The target was a PhoU domain-containing protein from a Candidatus Bathyarchaeota archaeon, possibly a single domain of it. Its site lay mostly on helices, where hydrophobic and aromatic side chains were bordered by charged ones.

Target sequence: MTEELRKVLSEIQTSLCSVTVSMRRCIDNGLETNIDNMDHLGQSLIVLADRFRNQLKELKHTVLTITLIEAGVSIRGRVSKMKRRGVLSEDIVFFDEVYSFIKLIEDSIASGEYYKELVKIYRGKLSEDLHTRI

Starting sequence of the 91-residue minibinder: SPRLSERDVRELLDFAEREGGEALGEVVAEARDVVDDPDLSLDEKKRKVSSVLYGEAQRLEAEAEENDSEDTMAYALLLYQIAWRIRRSVR

Folding the sequences together gives this model.
């Protein structure tokens, strides 16, 4: 791993840590009173991805950009839904799953082997979908 | 999860081609042939495109492990992520 790549990934990891800490608090303290904070966290992931987009493209790590944007958009989409219909128990499950996904990225990003962890996640999602179909 | 139109699927394939260049040219072309098939519904196109991308991602992952190649693994990851995004948008 180049020094430039290590620096970029470390900066992203620090920002992800801030997001995961805040997200855990939003979930634990109640989604109903933290809807705007959760929306802000979704936006923060999109801003983070945009901030490093060109550097990640140059370093051939654009999949990380896509991953962060998709996570942020998913958070904001669910927030929008909760604002319209109220918060349901399945929304807690959704955000627990998003939290765990982002936390896995945070924990694995600086190793320089985070590609393998992400490959396992996405391959698993596709494999499960194919095997659960009857 | 957000629905994807046929245009959205084409844009994802265009993105894969831009990021993967020659390495992904063949799989993107195969996926585009699926999207262009007038006999398939949108959901059928999504399922088939996802399957095409998934198969190539598996091949690239195996190649990346054999050759210890980060670049090849990155291409596999790109295709896995796009395949999942398309697949999860199926009703």
């Amino acid at each position: 791993m180049t020094e430039e790549l290590r620096k970029v990934l470390s900066e992203i990891q620090t920002s992800l840590c801030s997001v995961t800490v805040s997200m855990r608090r939003c979930i634990d303290n109640g989604l109903e009173t933290n809807i705007d904070n959760m929306d802000h966290l979704g936006q923060s992931l999109i801003v983070l991805a945009d901030r490093f987009r060109n550097q990640l493209k140059e370093l051939k790590h654009t999949v990380l950009t896509i991953t962060l944007i998709e996570a942020g958009v998913s958070i904001r989409g669910r927030v929008s839904k909760m604002k319209r219909r109220g918060v349901l128990s399945e929304d807690i499950v959704f955000f627990d799953e998003v939290y765990s996904f982002i936390k896995l990225i945070e924990d694995s990003i600086a190793s320089g082997e985070y590609y393998k962890e992400l490959v396992k996640i996405y391959r698993g999602k596709l494999s499960e979908d194919l095997h659960t179909r009857i | 999860s957000p629905r994807l139109s046929e245009r959205d699927v084409r844009e994802l394939l265009d993105f894969a081609e831009r990021e993967g260049g020659e390495a992904l040219g063949e799989v993107v072309a195969e996926a585009r042939d699926v999207v262009d098939d007038p006999d398939l519904s949108l959901d059928e196109k999504k399922r088939k495109v996802s399957s095409v991308l998934y198969g190539e991602a598996q091949r690239l992952e195996a190649e990346a492990e054999e050759n210890d190649s980060e670049d090849t693994m990155a291409y596999a990851l790109l295709l896995y992520q796009i395949a999942w995004r398309i697949r999860r948008s199926v009703r």

Nothing was measured in the laboratory: every structure was computed, and every effect was judged from the modelled interface. Each candidate was made from, and compared with, the best design so far, termed the reference.

The first candidate combined L77M and W84D in the binder's fourth helix. Leu77 had packed against target Val63, Tyr115, Leu118, Val119 and Tyr122, and Trp84 against target Tyr122, Lys125, Leu126 and Asp129. For binding, the pair was predicted to be very harmful. No reliable pose emerged, perhaps because aspartate removed a broad ring and brought negative charge near target Asp129.

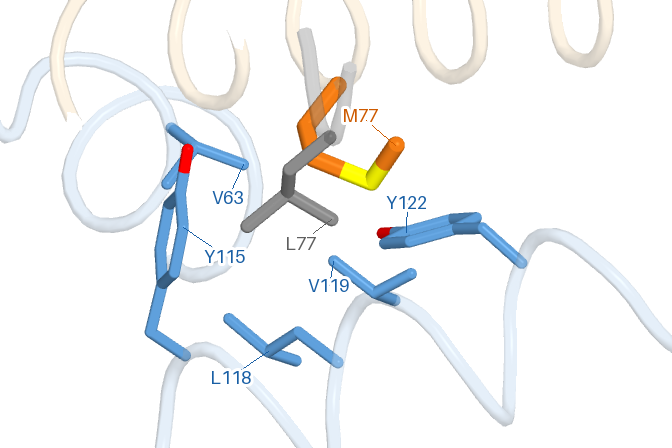
L77M beside target Val63, Tyr115, Leu118, Val119 and Tyr122, with the old side chain gray, the new orange and target residues blue. Dashes in these pictures mark polar contacts in a single prediction; only those that persist from model to model count as bonds in the text.

W84D was next paired with E19Y, in the first helix, where Glu19 had hydrogen-bonded to target Thr62. The predicted effect was strongly detrimental. The complex again could not be placed confidently, casting suspicion on the shared W84D without isolating it.

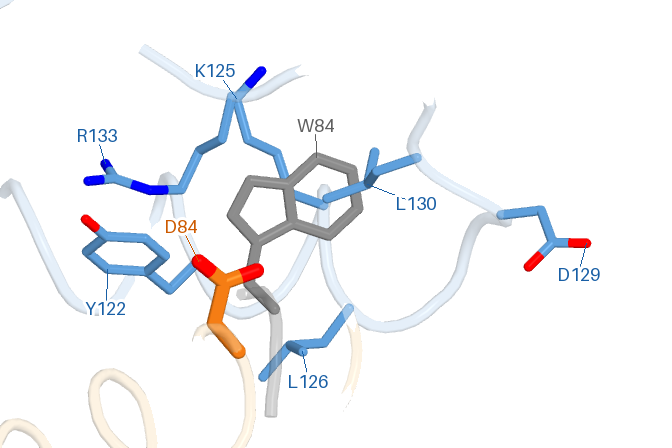
W84D beside target Tyr122, Lys125, Leu126 and Asp129.

E19D shortened the same Thr62 partner, while E70K reversed a binder charge that only grazed target Gly112. The computed binding was weaker than that of the reference. Asp19 lost the hydrogen bond, probably for lack of reach, and Lys70 merely brushed target Ser111 and Glu113.

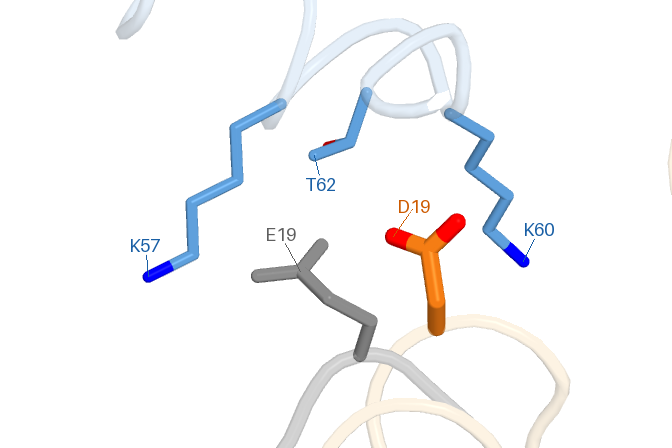
E19D beside target Lys57, Lys60 and Thr62.

R47A and R87N removed two binder arginines near target Arg133; Arg87 had also formed a salt bridge with target Asp129. In the model, they appeared to compromise binding severely. No dependable pose remained, suggesting that the bridge outweighed any relief of repulsion.

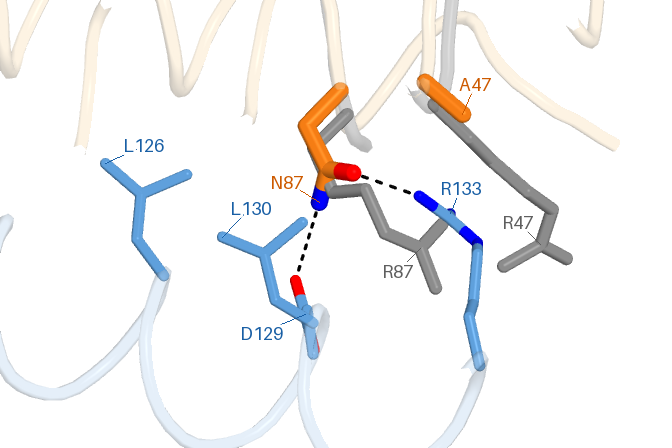
R87N and R47A near target Asp129 and Arg133.

L77K altered the leucine in the target's hydrophobic patch, and R85L replaced an arginine bridged to target Glu70. These substitutions were predicted to be highly damaging. The pose was uncertain, but burying a lysine charge among nonpolar groups would plausibly be costly.

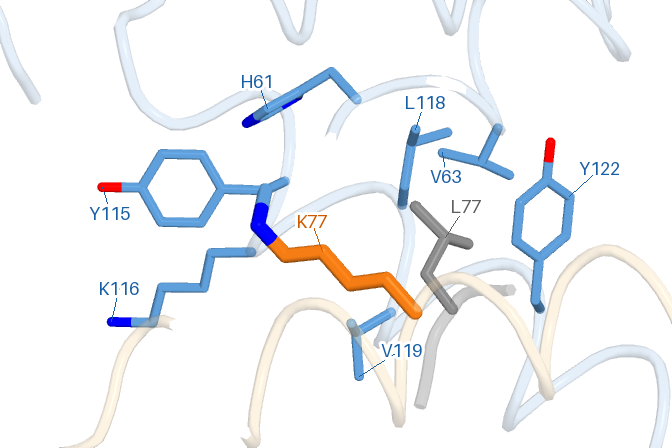
L77K beside target Val63, Tyr115, Leu118, Val119 and Tyr122.

R85L was then combined with Y54F, in the third helix, where Tyr54 had rested on target Leu126 and Leu130. The computed effect was favorable, and this candidate became the reference. Phe54 retained Leu126, Leu85 packed against target Glu70, and binder Glu70 engaged target Lys60 and Tyr115. Shedding a hydroxyl may have suited the leucine surface. The result also pointed to L77K as the cause of the preceding loss.

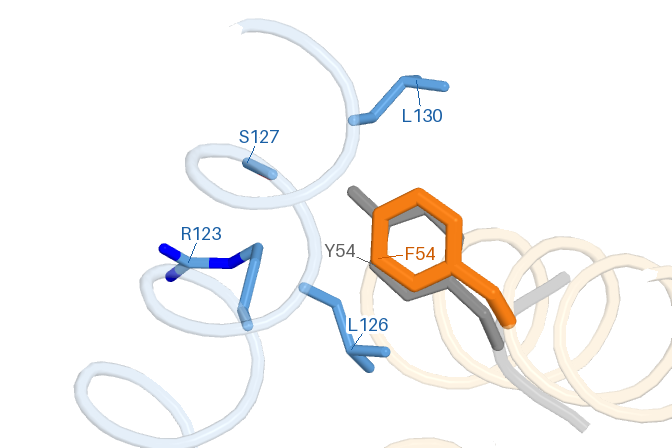
Y54F beside target Arg123, Leu126 and Leu130.

A74V, R88K and R91H followed. Ala74 had touched target Leu59 and Lys60, Arg88 had paired with target Glu70, and Arg91 had skimmed target Arg133. Binding was predicted to be far tighter, and all three were carried forward. Val74 reached target Val63 and Tyr115, Lys88 kept the salt bridge, and His91 made no lasting contact. Binder Glu70 exchanged its partners for a hydrogen bond to target His61. Better hydrophobic filling at position 74 was a plausible, though not isolated, cause.

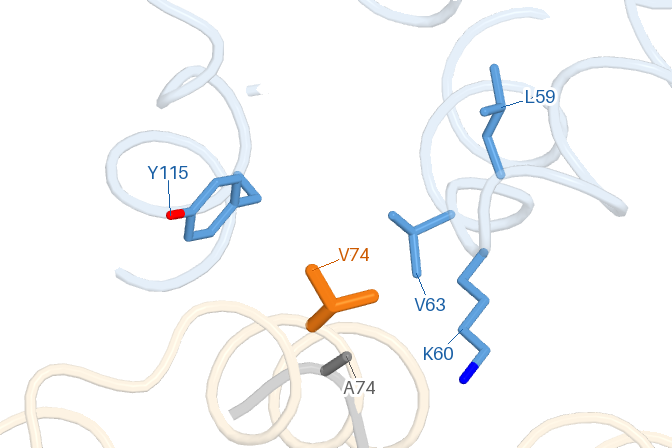
A74V beside target Leu59, Lys60, Val63 and Tyr115.

V74L enlarged that valine against target Val63 and Tyr115, while L85R restored arginine where leucine now scarcely met target Glu70. The pair appeared to boost modelled binding and entered the reference. Leu74 packed against target His61 and Tyr115, and binder Asp71 regained a salt bridge to target Lys60, although Lys88 lost its own. Since Arg85 remained marginal, leucine's longer reach seemed the likelier explanation.

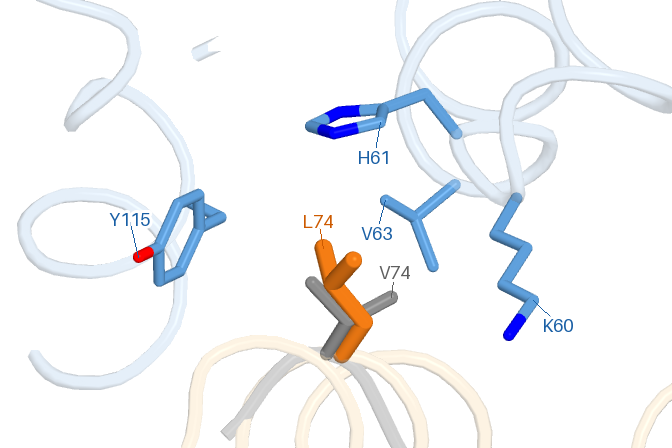
V74L beside target His61, Val63 and Tyr115.

F15Q replaced a ring lying on target Thr62 and Ile66, and V90E changed a loop residue without a stable partner. For predicted binding, they were essentially inconsequential, and neither was kept. Gln15 only grazed Ile66 and Glu90 stayed free, suggesting that both positions were peripheral.

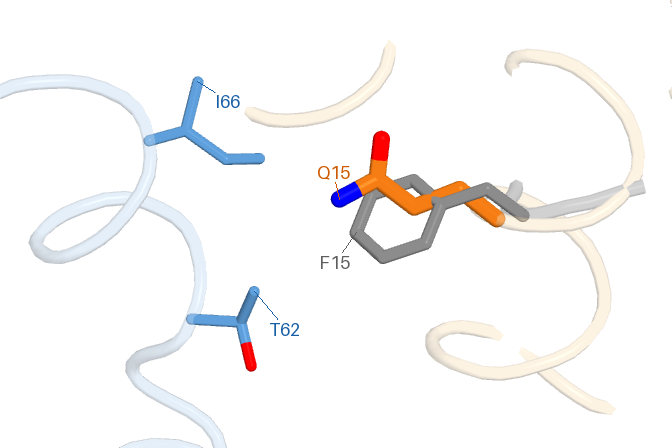
F15Q beside target Thr62 and Ile66.

The next candidate carried E19F, L74A and L77R. Glu19 had engaged target Lys57 and Thr62, while the leucines covered the surface around target Tyr115. The predicted effect was severely detrimental. No credible pose was obtained; as with lysine, a charge at position 77 probably conflicted with its nonpolar surroundings.

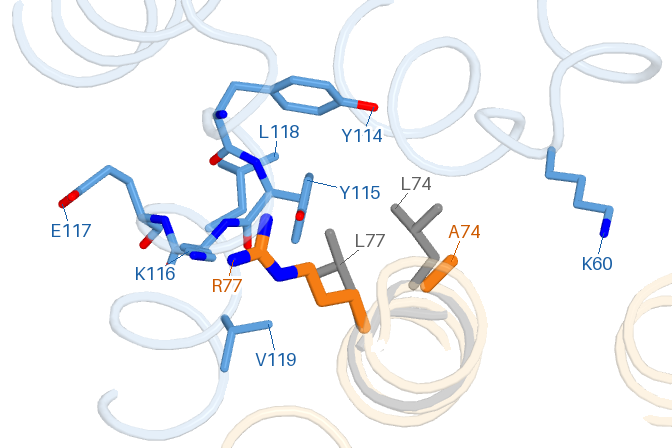
L77R and L74A, overlaid on the earlier design's pose, near target Tyr115, Leu118 and Val119.

L74A was also tried with D71N, altering the residues that met target His61 and Tyr115 and bridged to target Lys60, respectively. Binding was expected to be much looser than in the reference. Ala74 barely reached the target, and Asn71 touched Lys60 without pairing charges. Lost packing and lost attraction may both have contributed.

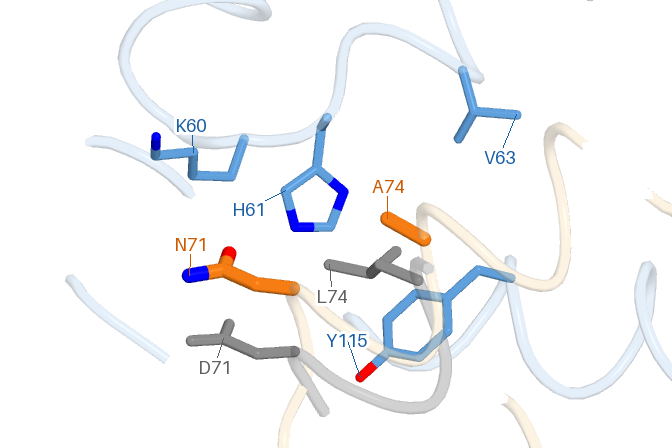
L74A and D71N beside target Lys60, His61 and Tyr115.

E70W, L74Y and Y80L came next. Binder Glu70 and Leu74 had both contacted target His61 and Tyr115, while Tyr80 spanned target Val119, Tyr122, Arg123 and Leu126. Together they appeared to weaken computed binding greatly. The new rings packed against His61 and Tyr115, but Leu80 lost Arg123 and Leu126, and the polar bonds of binder positions 19, 70 and 71 disappeared. Added bulk apparently could not compensate.

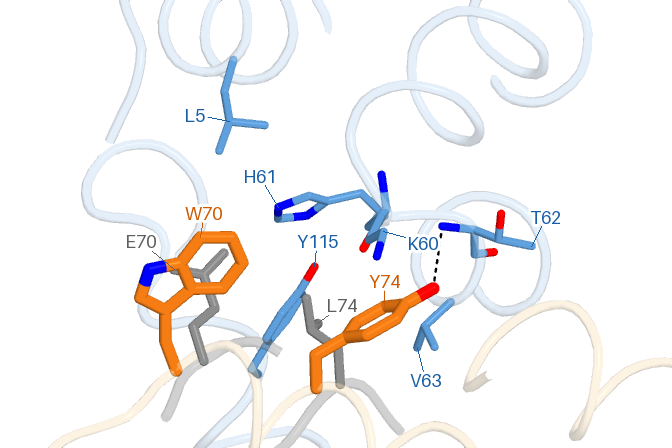
L74Y and E70W beside target Lys60, His61, Val63 and Tyr115.

S50F changed a serine grazing target Leu126, and F54M a ring contacting target Arg123, Leu126 and Leu130. For binding, the pair was predicted to be harmful. Phe50 hardly touched the target, Met54 kept only Leu126, and binder Tyr80 lost some packing. The ring at position 54 may therefore have supported its neighbor too.

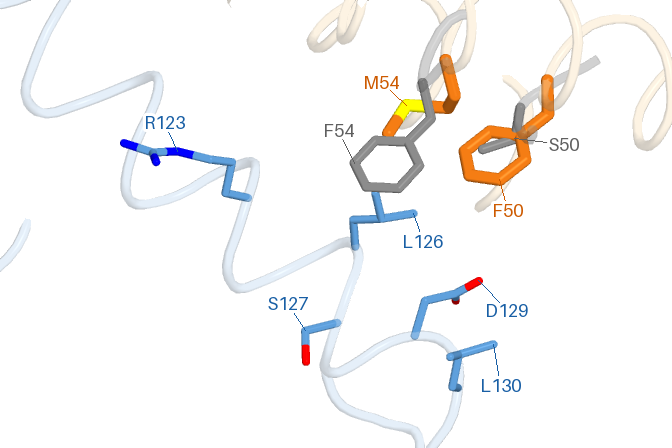
F54M and S50F near target Arg123, Leu126 and Leu130.

R85V and R87F replaced the arginine skimming target Glu70 and the one bridged to target Asp129. The modelled effect was strongly unfavorable. Val85 packed against Glu70 and Phe87 against target Asp129, Leu130 and Arg133, but the bridge vanished, along with several distant polar bonds. Because position 85 had tolerated leucine, losing Arg87 was the likelier cause.

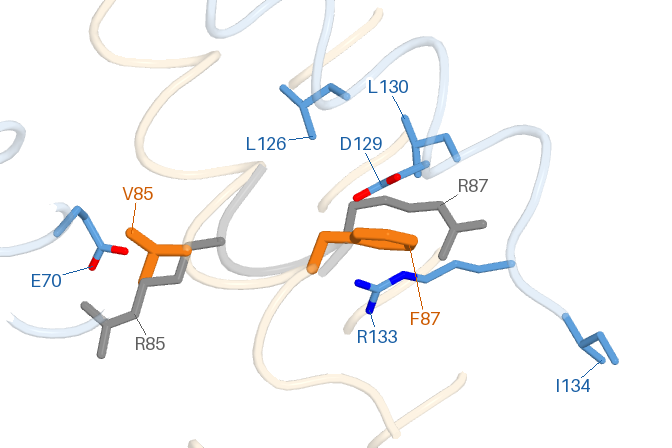
R87F and R85V beside target Glu70, Asp129 and Arg133.

L78Y enlarged a leucine resting on target Val63, and Y80R replaced the ring spanning target Val119 to Leu126. The predicted binding was far weaker than that of the reference. Without a trustworthy pose, crowding at Val63 and repulsion from target Arg123 remained conjectures.

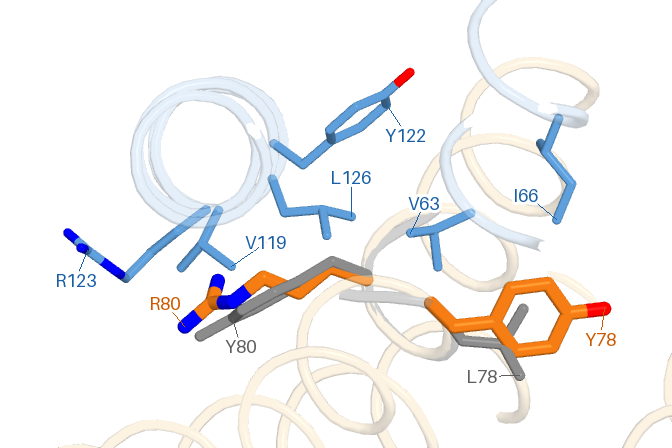
Y80R and L78Y, overlaid on the earlier design's pose, near target Val63, Tyr122 and Arg123.

F54E, L74M and L77A altered the ring on target Leu126 and Leu130 and both leucines adjoining target Tyr115. In the prediction, they appeared to impair binding greatly. Met74 preserved its packing, but Glu54 kept only Leu126, and Ala77 only target Val63 and Val119. An underfilled patch and a charge against leucine probably both detracted.

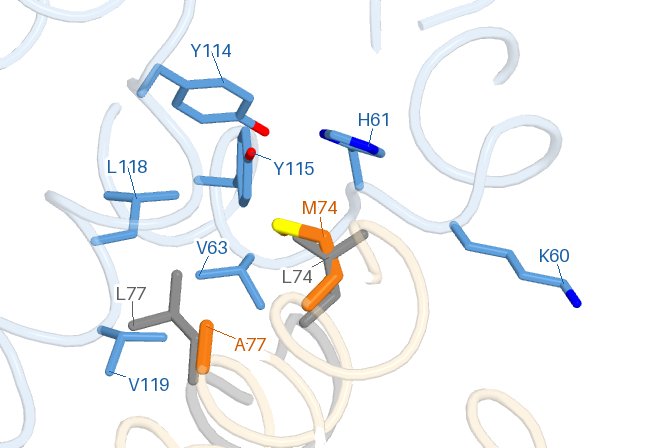
L74M and L77A beside target Val63, Tyr115, Leu118 and Val119.

E19P, L77W and Q81E changed the partner of target Lys57 and Thr62, the central leucine, and a glutamine hydrogen-bonded to target Thr67 and the Val63 backbone. For binding, the combination was predicted to be very harmful. The pose shifted, with Trp77 reaching target Ile105 and Glu81 target Phe101, while positions 19 and 81 lost their hydrogen bonds. Tryptophan was perhaps too large, and glutamate lacked the amide needed to donate to a backbone carbonyl.

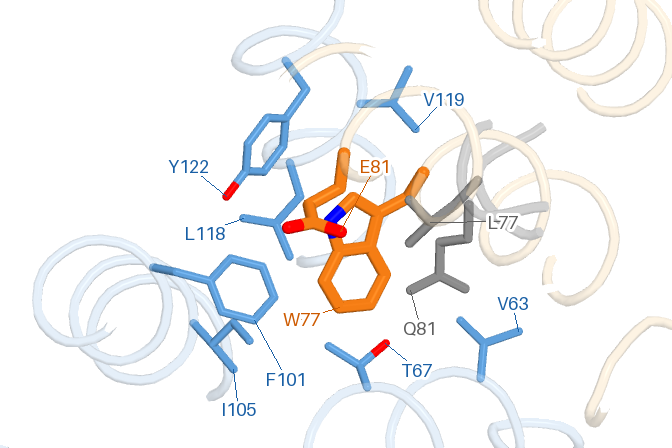
L77W and Q81E beside target Val63, Thr67, Phe101, Ile105 and Tyr122.

The best design was thus the candidate produced by V74L and L85R. It differed from the start by Y54F, A74L, R88K and R91H, had a confidently modelled interface, and was predicted to bind far better.

Final sequence: SPRLSERDVRELLDFAEREGGEALGEVVAEARDVVDDPDLSLDEKKRKVSSVLFGEAQRLEAEAEENDSEDTMLYALLLYQIAWRIRKSVH

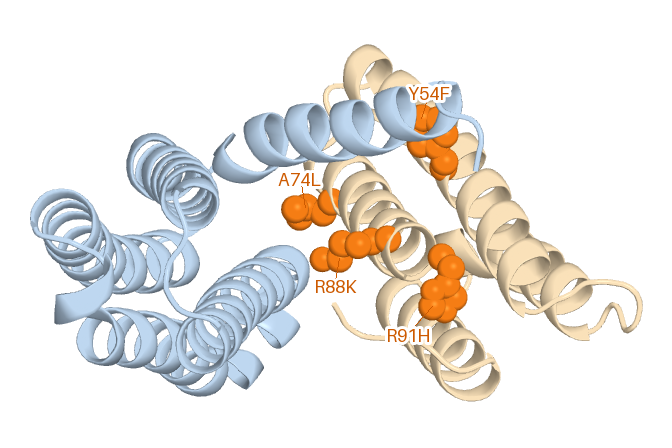
The final complex, with the target pale blue, the binder pale orange and side chains differing from the start as orange spheres.

Although substitutions were never tested singly, the predictions favored a closely fitted hydrophobic face on the binder's fourth helix. Leucine suited position 77, against target Val63, Tyr115, Leu118, Val119 and Tyr122, and position 74, against target His61 and Tyr115. Leu78 covered target Val63, while the aromatic Phe54, Tyr80 and Trp84 surrounded target Leu126.

Around this core, the predictions favored polar side chains of matching length and charge: binder Arg87 for target Asp129, Gln81 for Thr67 and the Val63 backbone, Glu19 for Thr62, Glu70 for His61 and Asp71 for Lys60. Binder Glu61 also paired with target Arg123 but was never varied. Positions 15, 85 and 90 seemed more permissive. The predictions disfavored charges in the hydrophobic face, alanine at 74 or 77, tryptophan at 77, and trading polar bonds for extra bulk.